# Side-chain choices in a minibinder for DivIB

A phenylalanine in a surface loop, met by three binder helices at once, marks this site on the POTRA domain of the cell division protein DivIB from Clostridium botulinum.

The target sequence: FNIESIEIKGNVNIPKEVIKDSSTIKTGNNIFYTNKKDAIENISLNPYIEEVKITKKLPNKLQIYVKER

The starting design, a 91-residue minibinder: SSLEELMREMDRLLDLMGEQVARVLGEERPRREAERLKRIFRRFAEKEPEDAEEYVAFLAAMLSALRSMRSSRAVRRLWDAFVKVLFQGPQ

Modelled complex:
């Protein structure tokens, strides 16, 4: 029930590692209690990102979708 | 109505899980644990309503897994791991 993987989708120019690091979400965290709002706010600080969505793929995956500007 | 329907389905699935586990183990504790889990999952759905369909799908898969298990030891292990993760809170 801990996060095993974080998938990044929708990025074209922005490296996945930049988005993952911005989220501050880490593998090993409890997926049920992960705060998506904080992660979305942190990722949205990037001026080249237009939209962020985070989906919990229970029991062990997060999907982060970004729309670049 | 869609969110409330999903929350009612989560309640129903958790009731069925608690009943299944209680029956297999011969214990009442899982029914009480299921009642607490219903409150926890309703809070998740209220805070992040976009996840409610995923919660329903996950709980349905859990119920299916519990029903398919042939060993009370396996049922106890899965249920106790699930309860432990949800009752400990964010850590």
């Amino acid at each position: 029930f801990n996060i095993e993987s974080i998938e990044i989708k929708g990025n074209v120019n922005i490296p996945k590692e930049v988005i993952k690091d911005s989220s501050t979400i880490k593998t090993g965290n409890n997926i049920f209690y992960t705060n998506k709002k904080d992660a979305i706010e942190n990722i949205s600080l990037n001026p080249y990102i237009e939209e962020v969505k985070i989906t919990k793929k229970l029991p062990n995956k997060l999907q982060i979708y970004v729309k670049e500007r | 109505s869609s969110l409330e329907e999903l929350m009612r389905e989560m309640d129903r699935l958790l009731d069925l899980m608690g009943e299944q586990v209680a029956r297999v183990l011969g214990e009442e504790r899982p029914r009480r644990e299921a009642e607490r889990l219903k409150r926890i999952f309703r809070r998740f759905a209220e805070k992040e309503p976009e996840d409610a369909e995923e919660y329903v799908a996950f709980l349905a898969a859990m119920l299916s897994a519990l029903r398919s298990m042939r060993s009370s030891r396996a049922v106890r292990r899965l249920w106790d791991a699930f309860v432990k993760v949800l009752f400990q809170g964010p850590q």

None of these binders has been made or tested, so every structure and binding effect is a computed prediction.

That phenylalanine is target Phe32, which forms a largely hydrophobic surface with Phe1, Tyr33, Leu58 and Pro59. Target Asn30 offers hydrogen bonds, while target Lys36 and Lys56 face acidic binder side chains. Each design below is made from, and compared with, the running best, initially the starting design.

## The lysine pair and the Phe32 loop

When leucine in place of Asp51 and isoleucine in place of Leu86 are introduced into the running best, predicted binding is weakened. Asp51 forms a salt bridge with target Lys36, while Leu86 rests against target Phe32 and hydrogen-bonds through its backbone to Tyr33. Leucine cannot supply that salt bridge, but this design cannot be placed reliably on the target, so neither mutation can be singled out.

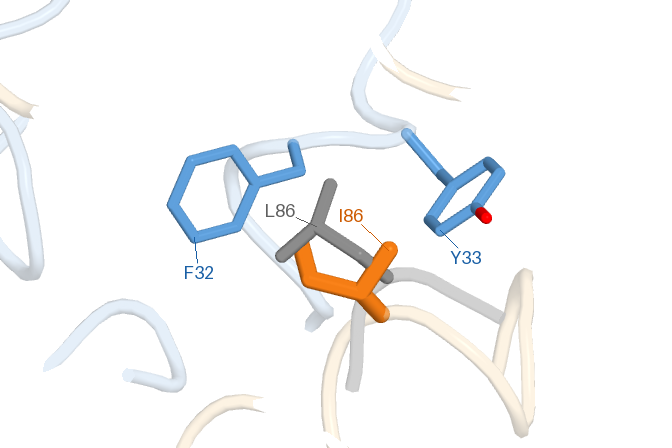
Isoleucine (orange) in place of binder Leu86 (gray), with target Phe32 and Tyr33 in blue. Here and below, any dashes link polar atoms that lie close in one sampled model; only those that persist from model to model count as bonds in the text.

With serine in place of Val85, the binder's modelled hold on the target tightens. Valine lies against target Phe1 and Phe32, with its backbone hydrogen-bonded to Asn30. Serine keeps all of this and adds hydrogen bonds to Asn30 and the backbone of Phe1. Its small hydroxyl probably satisfies polar groups that valine's methyl groups cannot. This design becomes the running best.

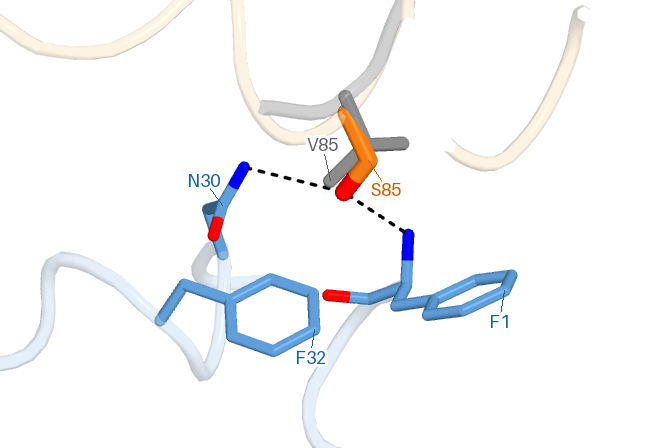
Serine in place of binder Val85, with target Phe1, Asn30 and Phe32.

If this binder is given phenylalanine in place of Leu86, it is expected to bind less strongly. The ring keeps leucine's contacts with target Phe32 and Tyr33, and binder Tyr55 now reaches Phe32, but binder Ser85 loses a hydrogen bond to target Asn30. The added bulk may disturb the neighbouring serine.

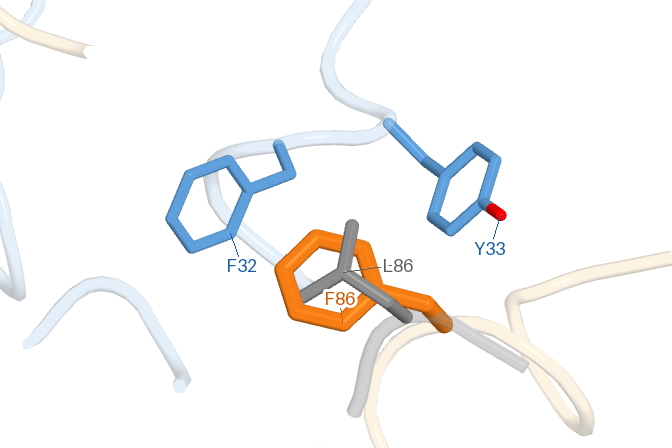
Phenylalanine in place of binder Leu86, with target Phe32 and Tyr33.

## Around target Phe1 and Leu58

If valine is put in place of Met62, predicted binding goes down. In the running best, methionine extends from helix 3 to target Phe1. Valine makes no lasting contact with the target, probably because its short, branched side chain cannot span the distance.

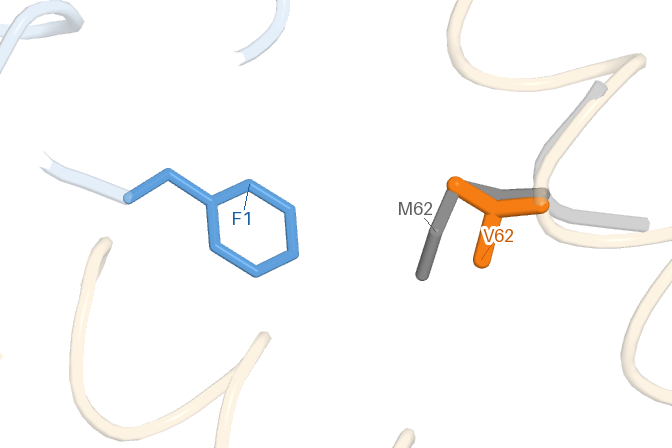
Valine in place of binder Met62, with target Phe1.

When tryptophan in place of Glu54 and serine in place of Pro90 are introduced together, computed binding is weakened. Glu54 lies against target Leu58 and hydrogen-bonds to its backbone, whereas tryptophan settles on target Thr55 and Lys57. Serine only grazes target Tyr33, which proline covers. Both mutations give up an interaction, and either could account for the result.

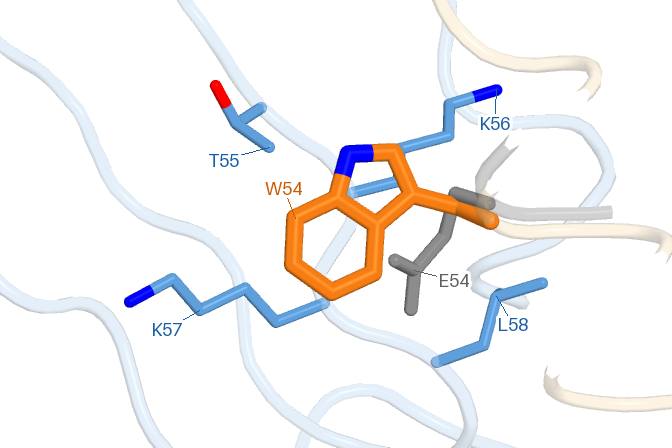
Tryptophan in place of binder Glu54, with target Thr55, Lys56, Lys57 and Leu58.

With glutamate in place of Ser85, the predicted hold loosens. Glutamate still touches target Phe1 and hydrogen-bonds to Asn30. However, it loses the Phe32 contact, the bond to the Phe1 backbone and the bond from its own backbone to Asn30. Polarity alone seems insufficient: the carboxylate reaches farther than a serine hydroxyl and cannot donate a hydrogen bond.

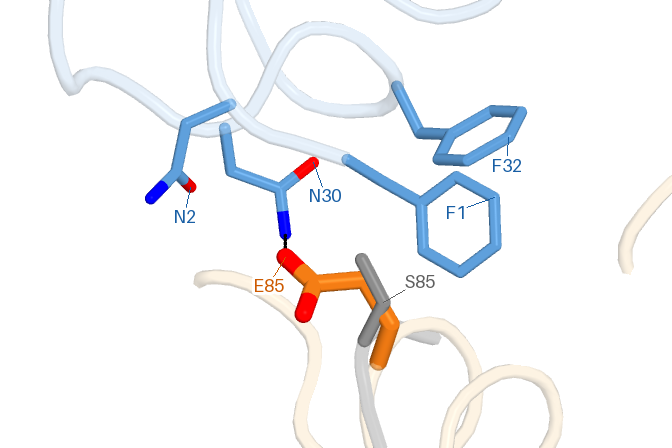
Glutamate in place of binder Ser85, with target Phe1, Asn2, Asn30 and Phe32.

If the binder carries methionine in place of Phe82, it is predicted to bind about as strongly. Either side chain sits against target Phe1, suggesting that this contact needs hydrophobic surface more than an aromatic ring. The running best keeps Phe82.

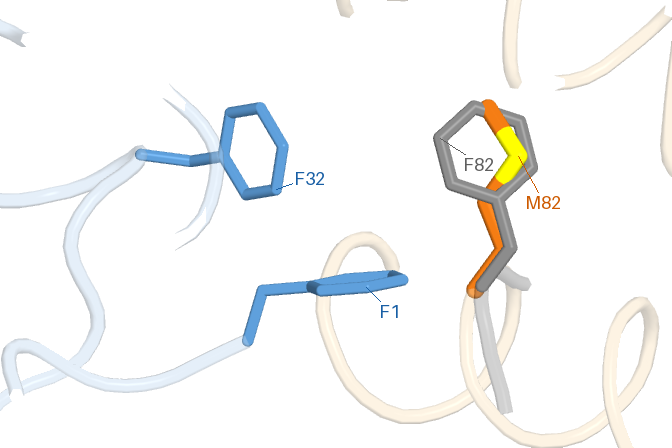
Methionine in place of binder Phe82, with target Phe1 and Phe32.

If tryptophan is put in place of Met62, modelled binding goes down. Tryptophan preserves the contact with target Phe1, while binder Leu86 gains one with Phe1 and binder Tyr55 with target Phe32. These contacts do not explain the decline. Since valine also fares worse, methionine may offer a useful combination of reach and flexibility.

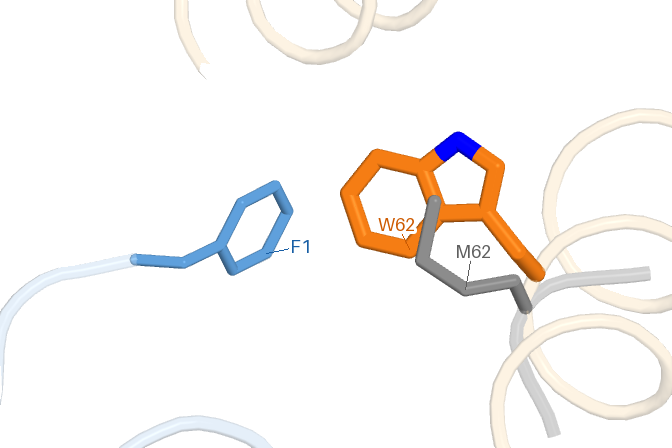
Tryptophan in place of binder Met62, with target Phe1.

## Helix 3 and the loop before it

When glutamine is introduced in place of Glu48, predicted binding is weakened. Glutamate lies along target Lys36 and forms a salt bridge with Lys56; neutral glutamine instead meets target Asn35 and hydrogen-bonds to the Lys36 backbone.

Nearby residues change partners too. Binder Asp51 and Glu54 gain salt bridges to target Lys56 and Lys36 respectively, and binder Tyr55 bonds to the target Phe32 backbone. Meanwhile, binder Glu50 loses Lys36 and Glu54 lets go of target Leu58. The charge at position 48 may help keep this network aligned.

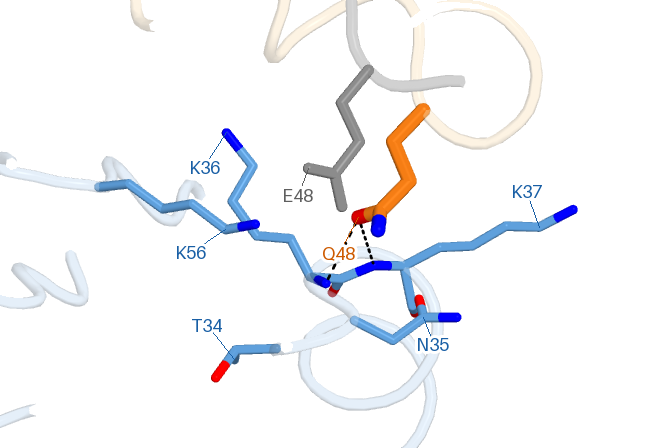
Glutamine in place of binder Glu48, with target Asn35, Lys36 and Lys56.

With arginine in place of Ala57, the computed hold on the target tightens. Neither residue makes a persistent contact with the target, so the contacts offer no explanation. Arginine might influence helix 3 or the local charge balance, but that is conjecture. The running best now carries Arg57 and Ser85.

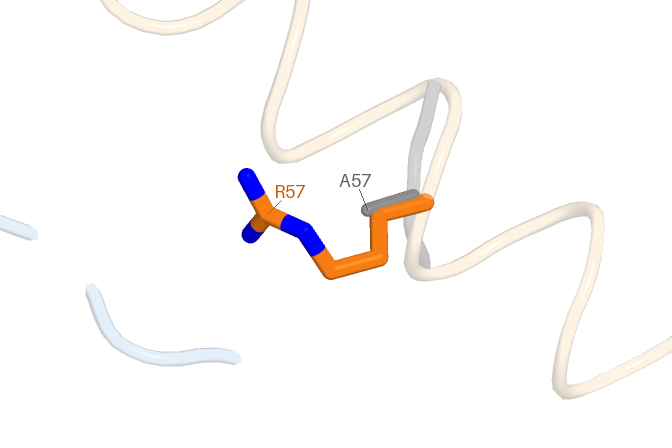
Arginine in place of binder Ala57, with no target residue near enough to be drawn.

## The aromatic patch and the lysine-bearing strand

If this binder receives valine in place of Ser85 and alanine in place of Leu86, it is expected to bind less strongly. Valine lacks the hydroxyl that bonds to target Phe1 and Asn30. Alanine keeps the backbone bond to target Tyr33 but here falls short of Phe32. A new hydrogen bond from binder Gln88 to Asn30 apparently does not make up for the changes.

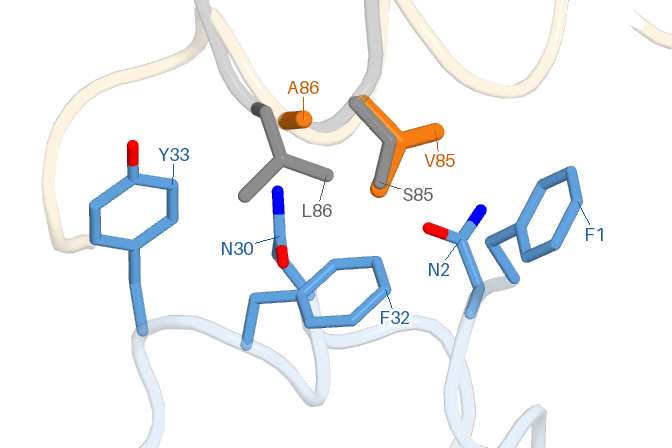
Valine in place of binder Ser85 and alanine in place of Leu86, with target Phe1, Asn30, Phe32 and Tyr33.

If aspartate in place of Glu54 and alanine in place of Leu86 are applied together, predicted binding goes down sharply. Aspartate keeps the charge but is one methylene shorter; it only brushes target Thr55, Lys56 and Leu58, losing the bond to the Leu58 backbone. Alanine here retains the contacts with target Phe32 and Tyr33, and binder Phe82 also reaches Phe32. The contacts point toward position 54, although a paired change cannot establish that.

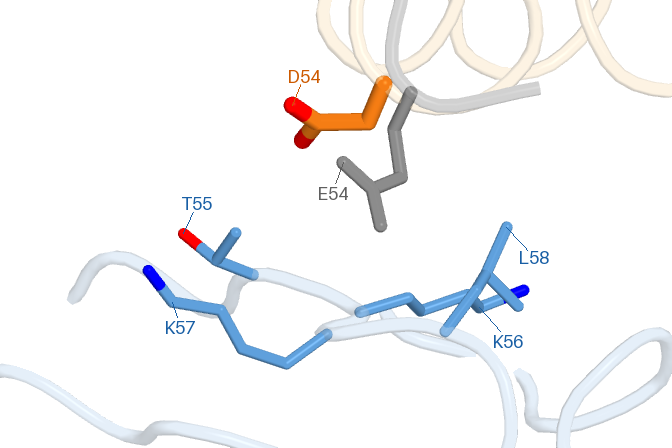
Aspartate in place of binder Glu54, with target Thr55, Lys56, Lys57 and Leu58.

When glutamine in place of Asp51 and tryptophan in place of Tyr55 enter the running best, modelled binding is weakened. Glutamine trades the salt bridge with target Lys36 for a hydrogen bond, and also touches target Lys56 and bonds to its backbone. Tryptophan, like tyrosine, rests on target Leu58. Elsewhere, binder Ser85 loses a hydrogen bond to target Asn30. Lost charge, added bulk or both could be responsible.

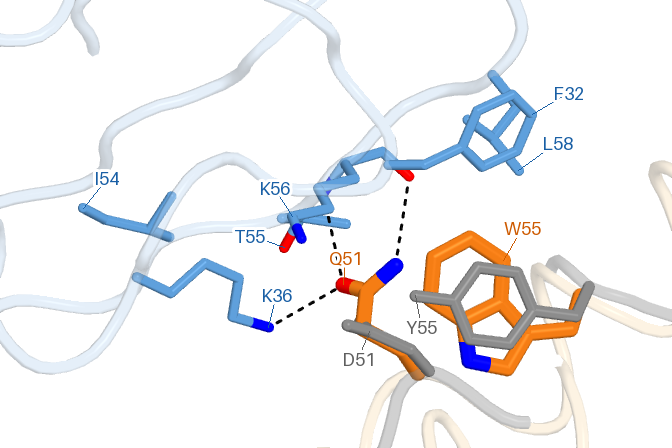
Glutamine in place of binder Asp51 and tryptophan in place of Tyr55, with target Phe32, Lys36, Lys56 and Leu58.

With leucine in place of Phe44 and alanine in place of Ser72, the predicted hold tightens. Phe44 touches target Phe32 and Tyr33, whereas leucine touches only Tyr33, and binder Asp51 gains a salt bridge to target Lys56. Neither residue at position 72 engages the target consistently. Leucine may let the surfaces settle better, and alanine generally favours helices, but their contributions cannot be separated. Both mutations join the running best.

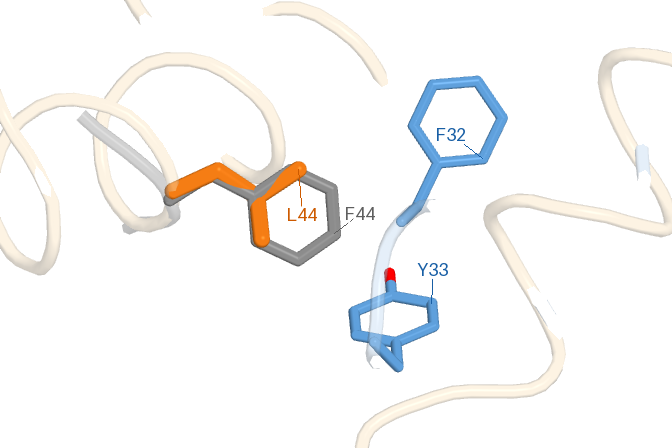
Leucine in place of binder Phe44, with target Phe32 and Tyr33.

## The end of helix 4 and the acidic cluster

If this binder is given methionine in place of Leu86, it is predicted to bind less strongly. The contacts with target Phe32 and Tyr33 persist, but Phe32 gains binder Tyr55 as a partner and loses binder Ser85. As with phenylalanine at this position, a longer side chain seems to unsettle the adjacent serine.

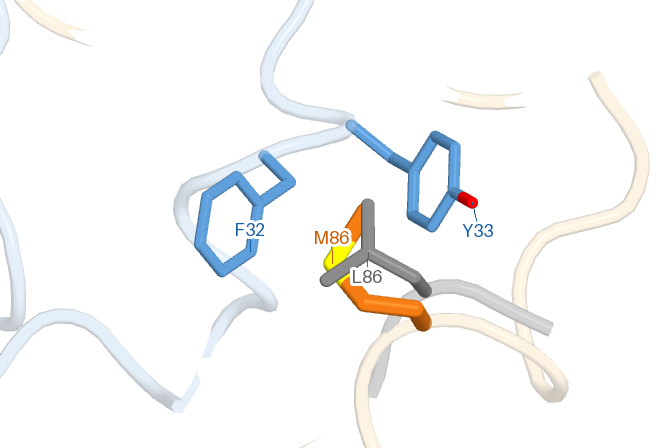
Methionine in place of binder Leu86, with target Phe32 and Tyr33.

If valine alone is put in place of Ser85, computed binding goes down. Valine maintains the packing against target Phe1 and Phe32 and the bond from its backbone to Asn30. Only the hydroxyl's hydrogen bonds disappear, supporting the inference that they give serine its advantage.

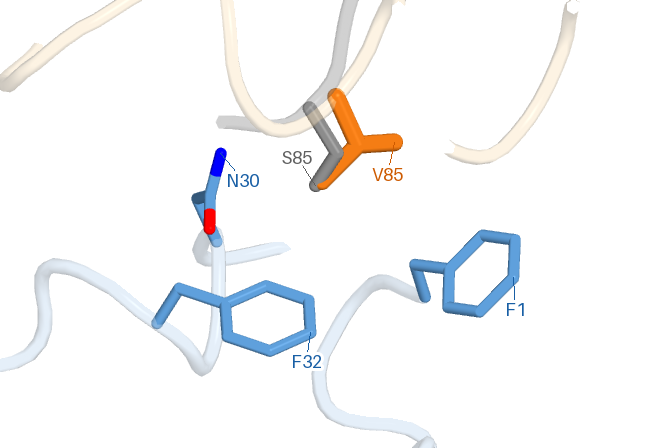
Valine in place of binder Ser85, with target Phe1, Asn30 and Phe32.

When tryptophan in place of Glu48 and aspartate in place of Glu54 are introduced, predicted binding is greatly weakened. Tryptophan leaves target Lys36 and Lys56 for Tyr33 and Asn35, aspartate again misses the target Leu58 backbone, and binder Glu50 loses its salt bridge to Lys36. New contacts from binder Asp51 to Lys36, and from binder Tyr55 and Phe82 to target Phe32, appear to be poor compensation for the disrupted polar network.

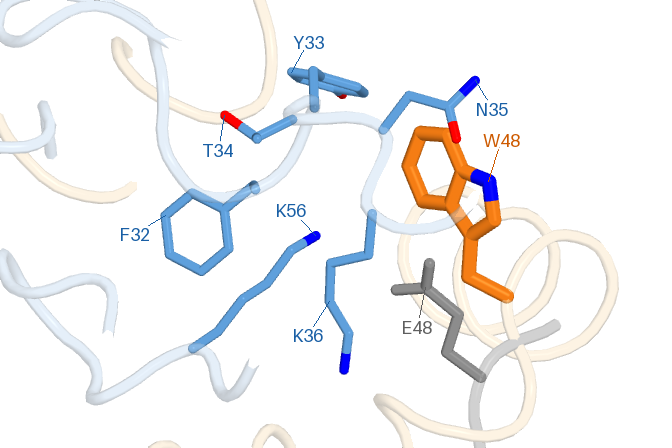
Tryptophan in place of binder Glu48, with target Tyr33, Asn35, Lys36 and Lys56.

With alanine in place of Leu86 as the sole mutation, the modelled hold is essentially unchanged. Alanine still touches target Phe32 and bonds through its backbone to Tyr33, while binder Phe82 gains contact with Phe32, perhaps covering for the smaller side chain. This suggests that the earlier pairs containing Ala86 suffer mainly from their other mutations, though the background sequence differs. The running best keeps Leu86.

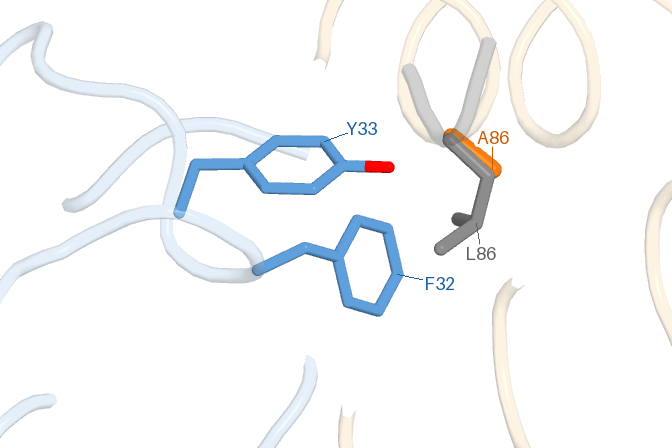
Alanine in place of binder Leu86, with target Phe32 and Tyr33.

## The whole interface

The best design overall has leucine in place of Phe44, arginine in place of Ala57, alanine in place of Ser72 and serine in place of Val85. It is predicted to bind far better than the starting design, and its interface is modelled with confidence.

Its sequence: SSLEELMREMDRLLDLMGEQVARVLGEERPRREAERLKRIFRRLAEKEPEDAEEYVRFLAAMLSALRSMRSARAVRRLWDAFVKSLFQGPQ

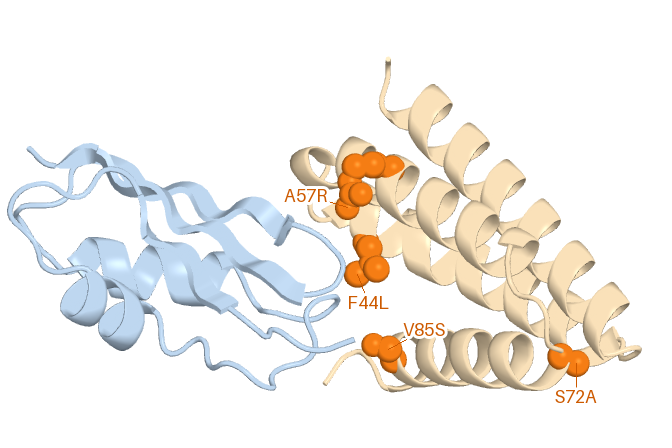
The final complex, with the target pale blue, the binder pale orange and side chains that differ from the start as orange spheres.

The predictions favour a hydrophobic centre bordered by well-placed polar groups. Binder Phe58 spans target Phe1, Phe32, Leu58 and Pro59, and binder Phe41 adds to the cover on Phe32, though neither is varied here. Binder Leu44 meets target Tyr33, and binder Tyr55 rests on target Leu58 while hydrogen-bonding to Lys56. Against target Phe1, methionine is preferred to valine or tryptophan at binder position 62, while position 82 accepts phenylalanine or methionine. Position 85 does best with serine's small hydroxyl, and position 86 with leucine or alanine.

Facing the target lysines, the predictions favour retaining binder Glu48, Glu50 and Asp51, along with a Glu54 long enough to reach the target Leu58 backbone; of these, only Glu48 is examined in isolation. They also favour binder Arg57, for reasons the contacts leave open, and Leu44 with Ala72 as a pair. They argue against neutralising the acidic cluster, shortening Glu54 or enlarging positions 62, 85 and 86, even when the change brings new contacts.